Sequence edits in a minibinder designed against dynein light chain

Target sequence, eukaryotic dynein light chain: MDNEVEKADAKAATPASERLEAQVKSADMNEDMQQESIDVAQEAMHKFNIEKDIAHHIKKTFDERKGATWHCIVGRNFGSFVTHETKHFIYFYLGHVAILLFKTQ

Starting binder sequence: GGLLIVKVIVDENHLAVTIEGKNIFILFNREKKNREEFIKELREYVKEHPEEAQLSEEELDQVIKKVEEVLQ

Folding the sequences together gives this model.
């Protein structure tokens, strides 16, 4: 056996035992969309290791499903000053990673 | 004058500021920054970008007071 760690199967819905803990820190967003943000971010974190790729996946998914233009920042330590469209803003953690997702125009 | 509802959210890596009724979100990196540095950055941004910041001087003073309360 090599040292390869078997990862959990990638499914349409990640099993609850393999999902990162989600903590919504601030939101101006309806509850269904908040949950969708978390679910898409869980998928992105499972698929990608680089913060830029995780952020791009979340942004693209929301542009496709909700209409442009969404913006996403993913990281452990960053600064920002943003203005967002009403009811289209969420700031949350998945595990130790902070995720900022919001819409403009 | 009107009283703002200012929320300051503090975690290990960030300080976040939101204001009820305004569509702005301000996130500061907490690592290696003290309270005075956060306040200085906020004042400088509001002075340089008044139409984007959406804060009067009185409103900014309320935000700063809340930041001071939470960080002490």
């Amino acid at each position: 056996m090599d040292n390869e760690v078997e990862k959990a199967d990638a499914k349409a819905a990640t099993p609850a035992s393999e999902r990162l803990e989600a903590q919504v820190k601030s939101a101006d967003m309806n509850e269904d969309m908040q949950q969708e943000s978390i679910d898409v971010a869980q998928e992105a974190m499972h698929k990608f290791n680089i913060e830029k790729d995780i952020a791009h996946h979340i942004k693209k998914t929301f542009d496709e499903r909700k209409g442009a233009t969404w913006h996403c920042i993913v990281g452990r330590n960053f600064g920002s000053f943003v203005t967002h469209e009403t009811k289209h803003f969420i700031y949350f953690y998945l595990g130790h990673v902070a995720i900022l997702l919001f819409k403009t125009q | 004058g009107g009283l703002l509802i200012v929320k300051v959210i503090v975690d290990e890596n960030h300080l976040a500021v939101t204001i009820e009724g305004k569509n702005i979100f301000i996130l500061f990196n907490r690592e290696k920054k003290n309270r005075e540095e956060f306040i200085k950055e906020l004042r400088e941004y509001v002075k340089e970008h008044p139409e984007e910041a959406q804060l009067s001087e009185e409103e900014l003073d309320q935000v700063i007071k809340k930041v001071e309360e939470v960080l002490q």

All structures and binding effects described here are computed predictions, which only experiments could confirm.

Mutant 1. Asn34Gly + Gln54Tyr alters the binder's first helix and a loop, where neither original residue has a lasting contact with the target. Predicted affinity is much higher, and this mutant becomes the parent sequence. Tyr54 lies against target Thr83, while Gly34 has no steady partner. Elsewhere, binder Asn13 gains hydrogen bonds to target Tyr93, and binder Tyr45 leaves target Phe81. The added contacts may help, but neither edit can be credited individually.

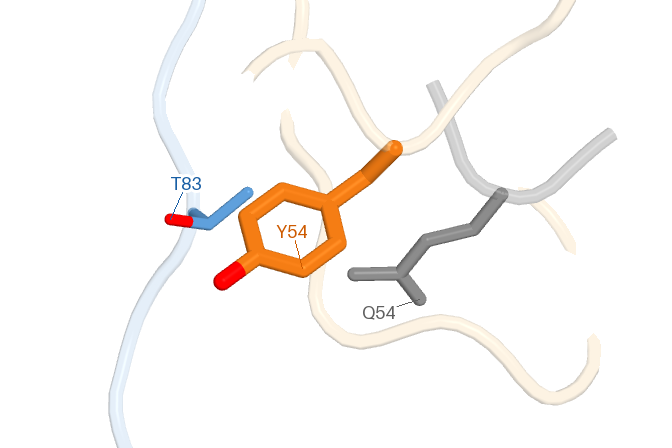
Gln54Tyr beside target Thr83, with the old side chain in gray, the new one in orange and the target residue in blue. In every panel, a dashed line is a polar contact in that particular model; the text counts only contacts that most of the models share.

Mutant 2. Glu31Asp shortens an acidic binder loop residue that has no steady target contact. The edit is computed to be favorable and is carried forward. Asp31 hydrogen-bonds to target Asn77, and binder Tyr45 returns to target Phe81. Since the charge is unchanged, the benefit probably comes from better placement of the carboxylate.

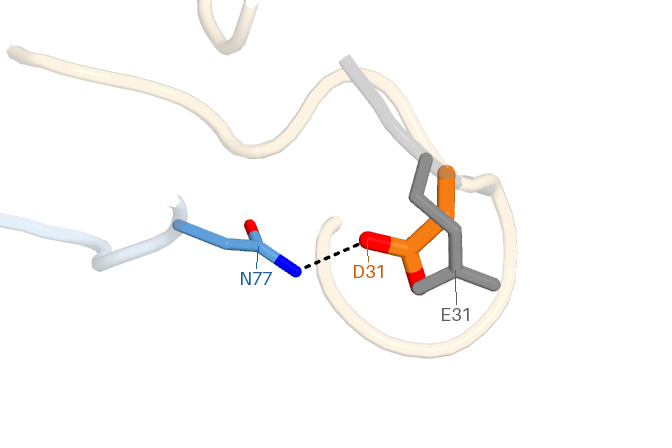
Glu31Asp with target Asn77.

Mutant 3. Leu3Lys puts a positive charge in place of a binder loop leucine that does not engage the target. It is predicted to be tolerated, with little change, and the parent sequence is kept. Lys3 also finds no lasting partner, which likely explains the indifference.

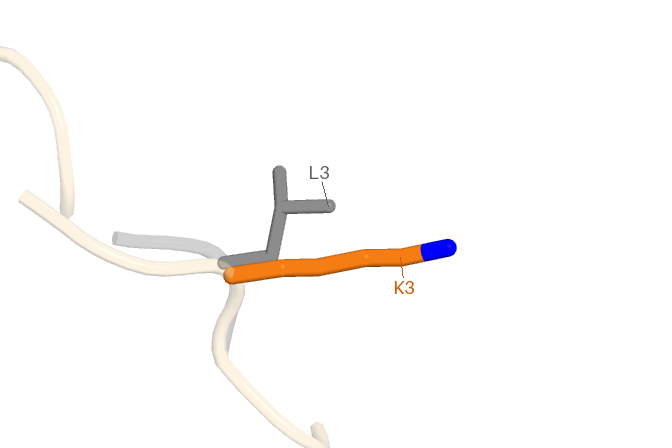
Leu3Lys, with no target residue near enough to be drawn.

Mutant 4. Phe38Tyr adds a hydroxyl to a ring in the binder's first helix that rests on target Gly79 and Ser80. The mutant scores below the parent sequence and is set aside. Tyr38 still covers target Gly79 and hydrogen-bonds to the backbone of target Ser80, but binder Asn29 and Asp31 lose their bonds to target Asn77, and binder Tyr45 leaves target Phe81. Accommodating the hydroxyl seems to cost more than its new bond returns.

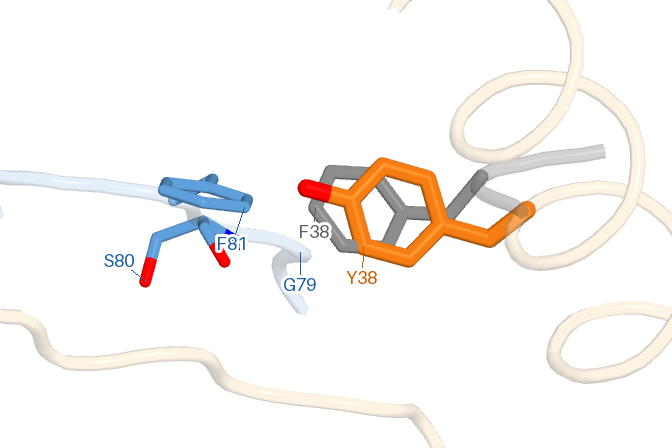
Phe38Tyr with target Gly79, Ser80 and Phe81.

Mutant 5. Ala16Val + Phe25Ala changes the binder's second and third strands. Ala16 touches target Tyr91, while Phe25 pairs its backbone with target Val82 and sets its ring against target Phe89, Tyr91 and Leu100. A weaker binder is expected, and neither edit is kept. Val16 still meets target Tyr91. Ala25 preserves the backbone pairing but reaches only Phe89 of that target cluster, so lost hydrophobic burial is a plausible cause.

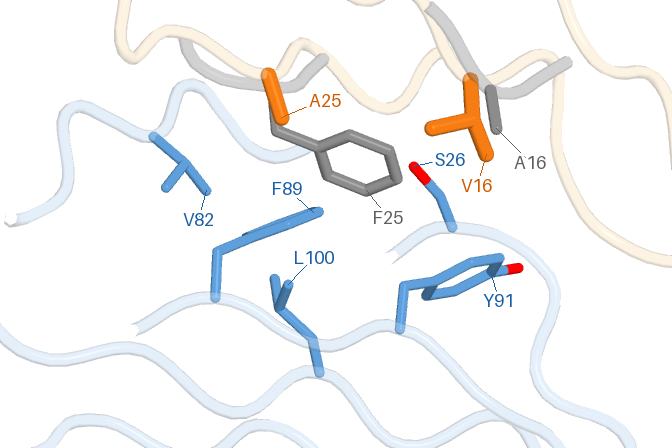
Ala16Val + Phe25Ala with target Val82, Phe89, Tyr91 and Leu100.

Mutant 6. The edits are Asp11Ser + Asp31Tyr + Phe38Gln. Binder loop residue Asp11 touches target Lys25 and hydrogen-bonds to target Tyr91 and Tyr93; Asp31 bonds to target Asn77, and Phe38 covers target Gly79 and Ser80. The combination is predicted to be very damaging and is dropped. Ser11 keeps the bonds to the tyrosines, whereas Tyr31 and Gln38 only graze their partners, making these the likelier sources of the loss.

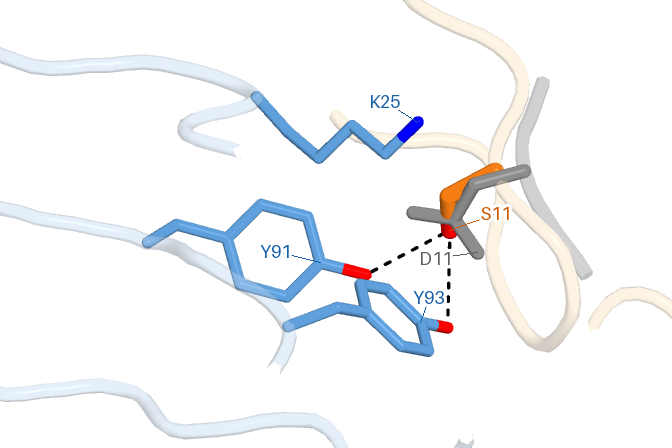
Asp11Ser with target Lys25, Tyr91 and Tyr93.

Mutant 7. In Val6Ile + Asp11Glu + Ala16Pro, the original Val6, in the binder's first strand, has no steady target contact. Asp11 meets target Lys25, Tyr91 and Tyr93, and Ala16 touches target Tyr91. The mutant scores above the parent sequence and replaces it. Glu11 retains the hydrogen bonds to the tyrosines, Pro16 rests on target Tyr91, and Ile6 stays outside the interface. Binder Asn13 and His14 now lie against target Asn77, and His14 bonds to target Tyr93, although binder Glu12 loses its contacts with target Tyr93 and His96. The edits may together seat this segment better.

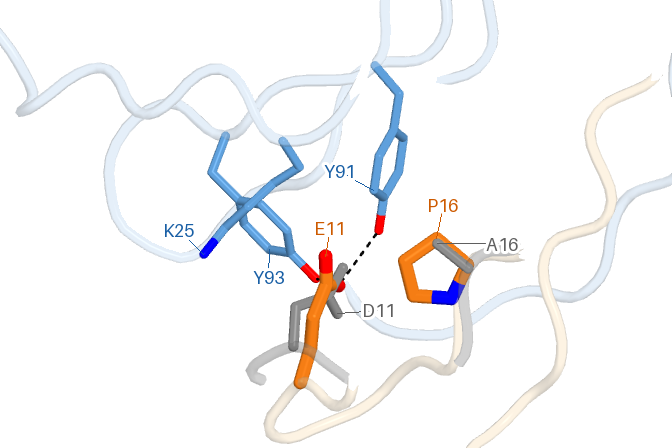
Asp11Glu + Ala16Pro with target Lys25, Tyr91 and Tyr93.

Mutant 8. Ile26Trp + Leu27His + Asn29Met alters the binder's third strand. Ile26 touches target Phe81, Leu27 meets target Phe78 and Tyr91 while pairing with the backbone of target Ser80, and Asn29 hydrogen-bonds to target Asn77. Predicted affinity is far lower, so the parent sequence stands. Trp26 stays on target Phe81, His27 bonds to target Phe78 and Ser80 but leaves Tyr91, and Met29 has no steady partner. The new polar bonds may not repay burying histidine among aromatic rings, though the other edits could also contribute.

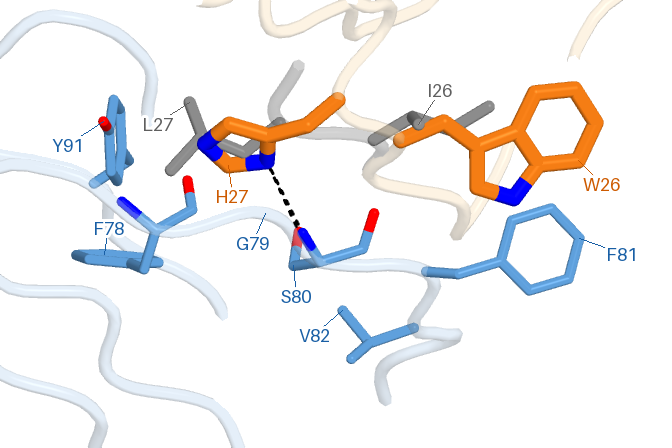
Ile26Trp + Leu27His with target Phe78, Gly79, Ser80, Phe81 and Tyr91.

Mutant 9. Phe25Ala, now alone, removes the binder ring that contacts target Val82, Phe89, Tyr91 and Leu100. The edit is computed to be strongly unfavorable and is not kept. Ala25 still pairs with the backbone of target Val82 and touches target Phe89. Strand pairing therefore appears unable to make up for the hydrophobic surface left uncovered.

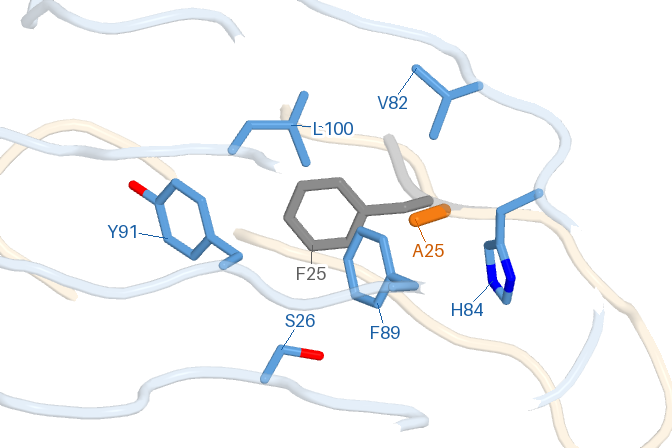
Phe25Ala with target Val82, Phe89, Tyr91 and Leu100.

Mutant 10. Phe38Ile substitutes a branched aliphatic side chain for the binder ring lying over target Gly79 and Ser80. This mutant is expected to be a much weaker binder and is discarded. Ile38 hardly reaches target Gly79, and binder Asp31 loses its bond to target Asn77. Glycine leaves the backbone exposed, and a flat ring probably covers it better than the shorter isoleucine can.

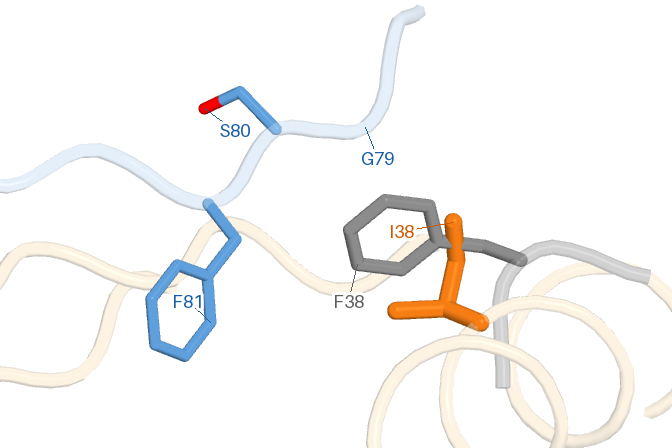
Phe38Ile with target Gly79, Ser80 and Phe81.

Mutant 11. Asn23His + Asn29Ile + Leu55Met replaces a binder loop asparagine that hydrogen-bonds to the backbone of target His84 and to target Thr86, a strand asparagine bonded to target Asn77, and a loop leucine that grazes target Phe81. The mutant scores far below the parent sequence and is dropped. It cannot be placed reliably on the target, so its contacts offer no explanation, although disruption of the asparagines' bonds is possible.

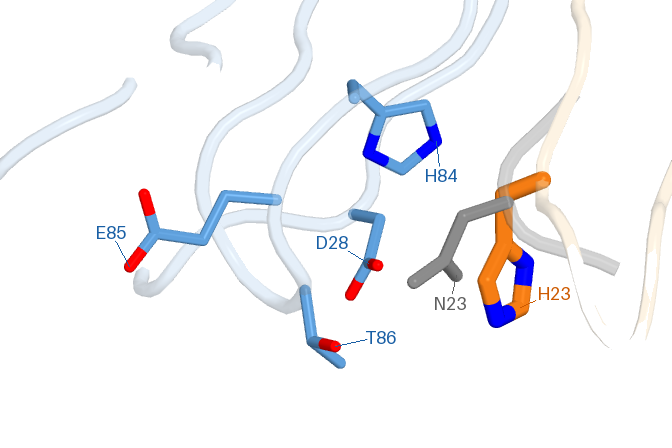
Asn23His with target Asp28, His84, Glu85 and Thr86.

Mutant 12. Glu11Asp + Phe25Ala + Asn29Pro changes binder residues that, respectively, bond to target Tyr91 and Tyr93, cover the cluster around target Phe89, and bond to target Asn77. The set is computed to be unfavorable and is not adopted. Asp11 keeps its hydrogen bonds, the Ala25 side chain meets only target Phe89, and Pro29 trades its bond for contact with target Gly79. The missing ring is again a likely cause, but the contacts do not clearly explain why the penalty is smaller than for Phe25Ala alone.

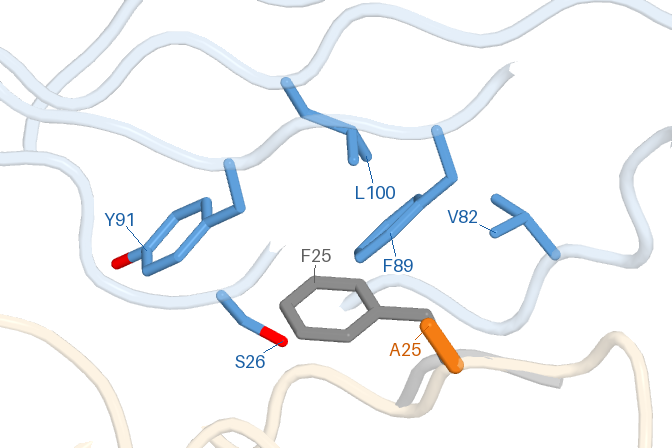
Phe25Ala with target Ser26, Val82, Phe89, Tyr91 and Leu100.

Mutant 13. Glu11Arg + Ile24Glu reverses the charge of the binder residue bonded to target Tyr91 and Tyr93, and replaces a third-strand isoleucine lying on target Phe81. Predicted affinity is much lower, and the parent sequence is retained. Arg11 leaves the tyrosines and sits near target Lys25, where the like charges probably repel. Glu24 gains a hydrogen bond to target Thr83 but holds a carboxylate against target Phe81, which may add to the cost.

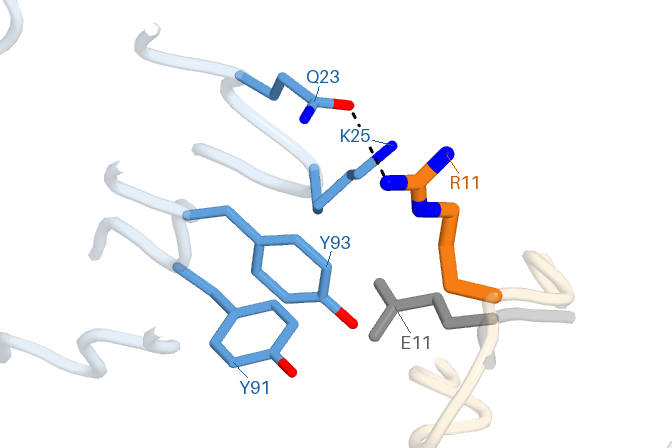
Glu11Arg with target Gln23, Lys25, Tyr91 and Tyr93.

Mutant 14. Glu11Phe + Phe25Leu + Asn29Met replaces the binder's hydrogen-bond partners for target Tyr91, Tyr93 and Asn77, along with the ring on the cluster around target Phe89. The edits are predicted to be highly damaging and are discarded. The binder shifts on the target: Phe11 touches target Tyr91 and Met29 touches target Gly79, neither with a hydrogen bond. Leu25 keeps its backbone pairing but contacts only target Phe89 within the cluster. Polar and hydrophobic losses probably combine.

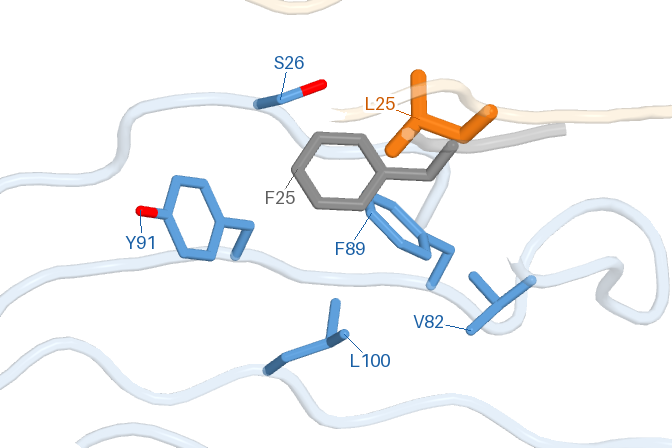
Phe25Leu with target Val82, Phe89, Tyr91 and Leu100.

Mutant 15. Tyr54Lys exchanges a binder loop tyrosine that by now only brushes target Thr83. Predicted affinity is essentially unchanged, and the parent sequence keeps Tyr54. Lys54 has no lasting target contact, suggesting that the ring contributes little in this background.

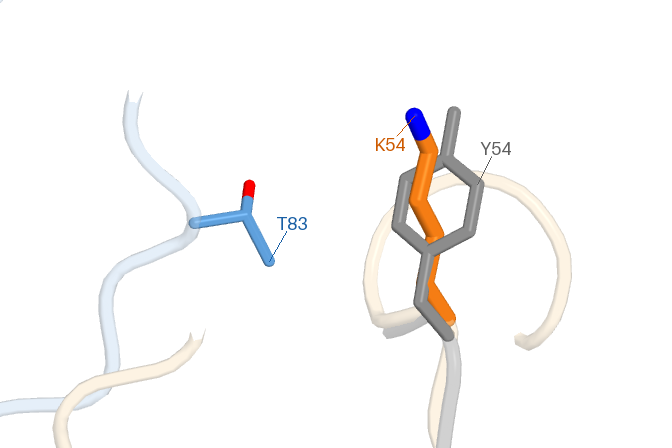
Tyr54Lys with target Thr83.

Mutant 16. Glu11Leu + Asp31Gln removes the binder carboxylates that hydrogen-bond to target Tyr91 and Tyr93 and to target Asn77. The mutant is expected to be a far weaker binder and is not carried forward. Leu11 lies against target Lys25 and Tyr93 without bonding, Gln31 disengages, and binder Asn13 loses its hold on target Arg76 and Asn77. Nonpolar contact seems a poor substitute for this polar network.

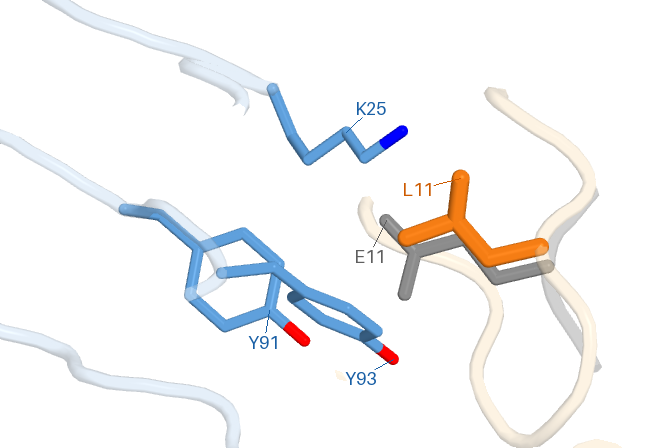
Glu11Leu with target Lys25, Tyr91 and Tyr93.

Mutant 17. His14Thr shortens a residue in the binder's second strand that lies against target Asn77 and Phe78, hydrogen-bonding to the latter's backbone and to target Tyr93. The edit is computed to be very unfavorable, and His14 stays. Thr14 makes only glancing contacts, and binder Asn13 loses its bond to the backbone of target Arg76. Although polar, threonine probably lacks the reach to bridge the imidazole's partners.

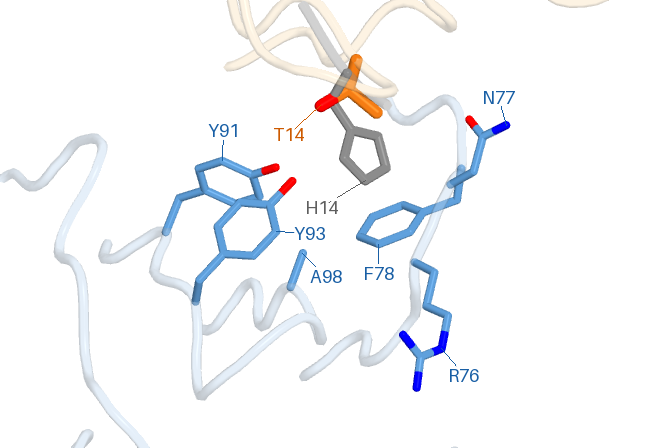
His14Thr with target Arg76, Asn77, Phe78, Tyr91 and Tyr93.

Mutant 18. Ile26Gln introduces an amide where the binder's third strand rests on target Phe81. It scores far below the parent sequence and is not kept. No reliable bound arrangement emerges, so the new contacts are unknown, but a polar group plausibly suits this aromatic surface poorly.

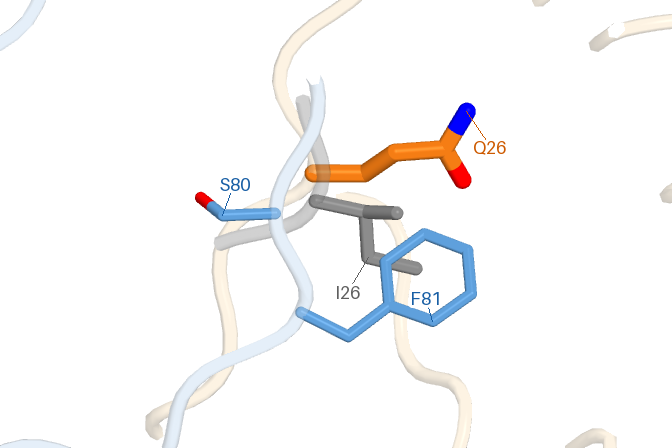
Ile26Gln with target Ser80 and Phe81.

The best design is mutant 7, which carries Val6Ile + Asp11Glu + Ala16Pro + Glu31Asp + Asn34Gly + Gln54Tyr relative to the start. Its predicted affinity is much higher than that of the starting binder, and its interface is modelled with confidence.

Final binder sequence: GGLLIIKVIVEENHLPVTIEGKNIFILFNRDKKGREEFIKELREYVKEHPEEAYLSEEELDQVIKKVEEVLQ

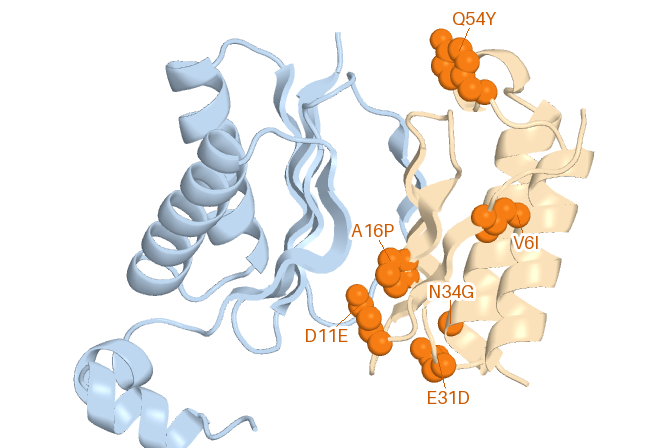
The final complex, with the target in pale blue, the binder in pale orange and the side chains that differ from the start as orange spheres.

The predictions favor a binder that pairs its backbone with target Ser80, Val82 and His84, here through Leu27, Phe25 and Asn23, and surrounds that pairing with hydrophobic side chains. The clearest preferences are a large aromatic ring at binder position 25, for the cluster of target Phe89, Tyr91 and Leu100, and phenylalanine at position 38, over target Gly79 and Ser80. Isoleucine at binder position 26 suits target Phe81, and combined edits suggest keeping positions 24 and 27 aliphatic too.

Among the binder's polar residues, the predictions favor His14 for bridging target Phe78 and Tyr93, and the short acid Asp31 for target Asn77. Less directly, they support an acid at position 11 for target Tyr91 and Tyr93, and asparagines at positions 23 and 29. Binder positions 3 and 54 tolerate lysine. The changes predicted to be worth avoiding are smaller side chains at positions 14, 25 and 38, polar groups against target Phe81, a positive or nonpolar residue at position 11, and new hydrogen bonds gained at the expense of existing contacts.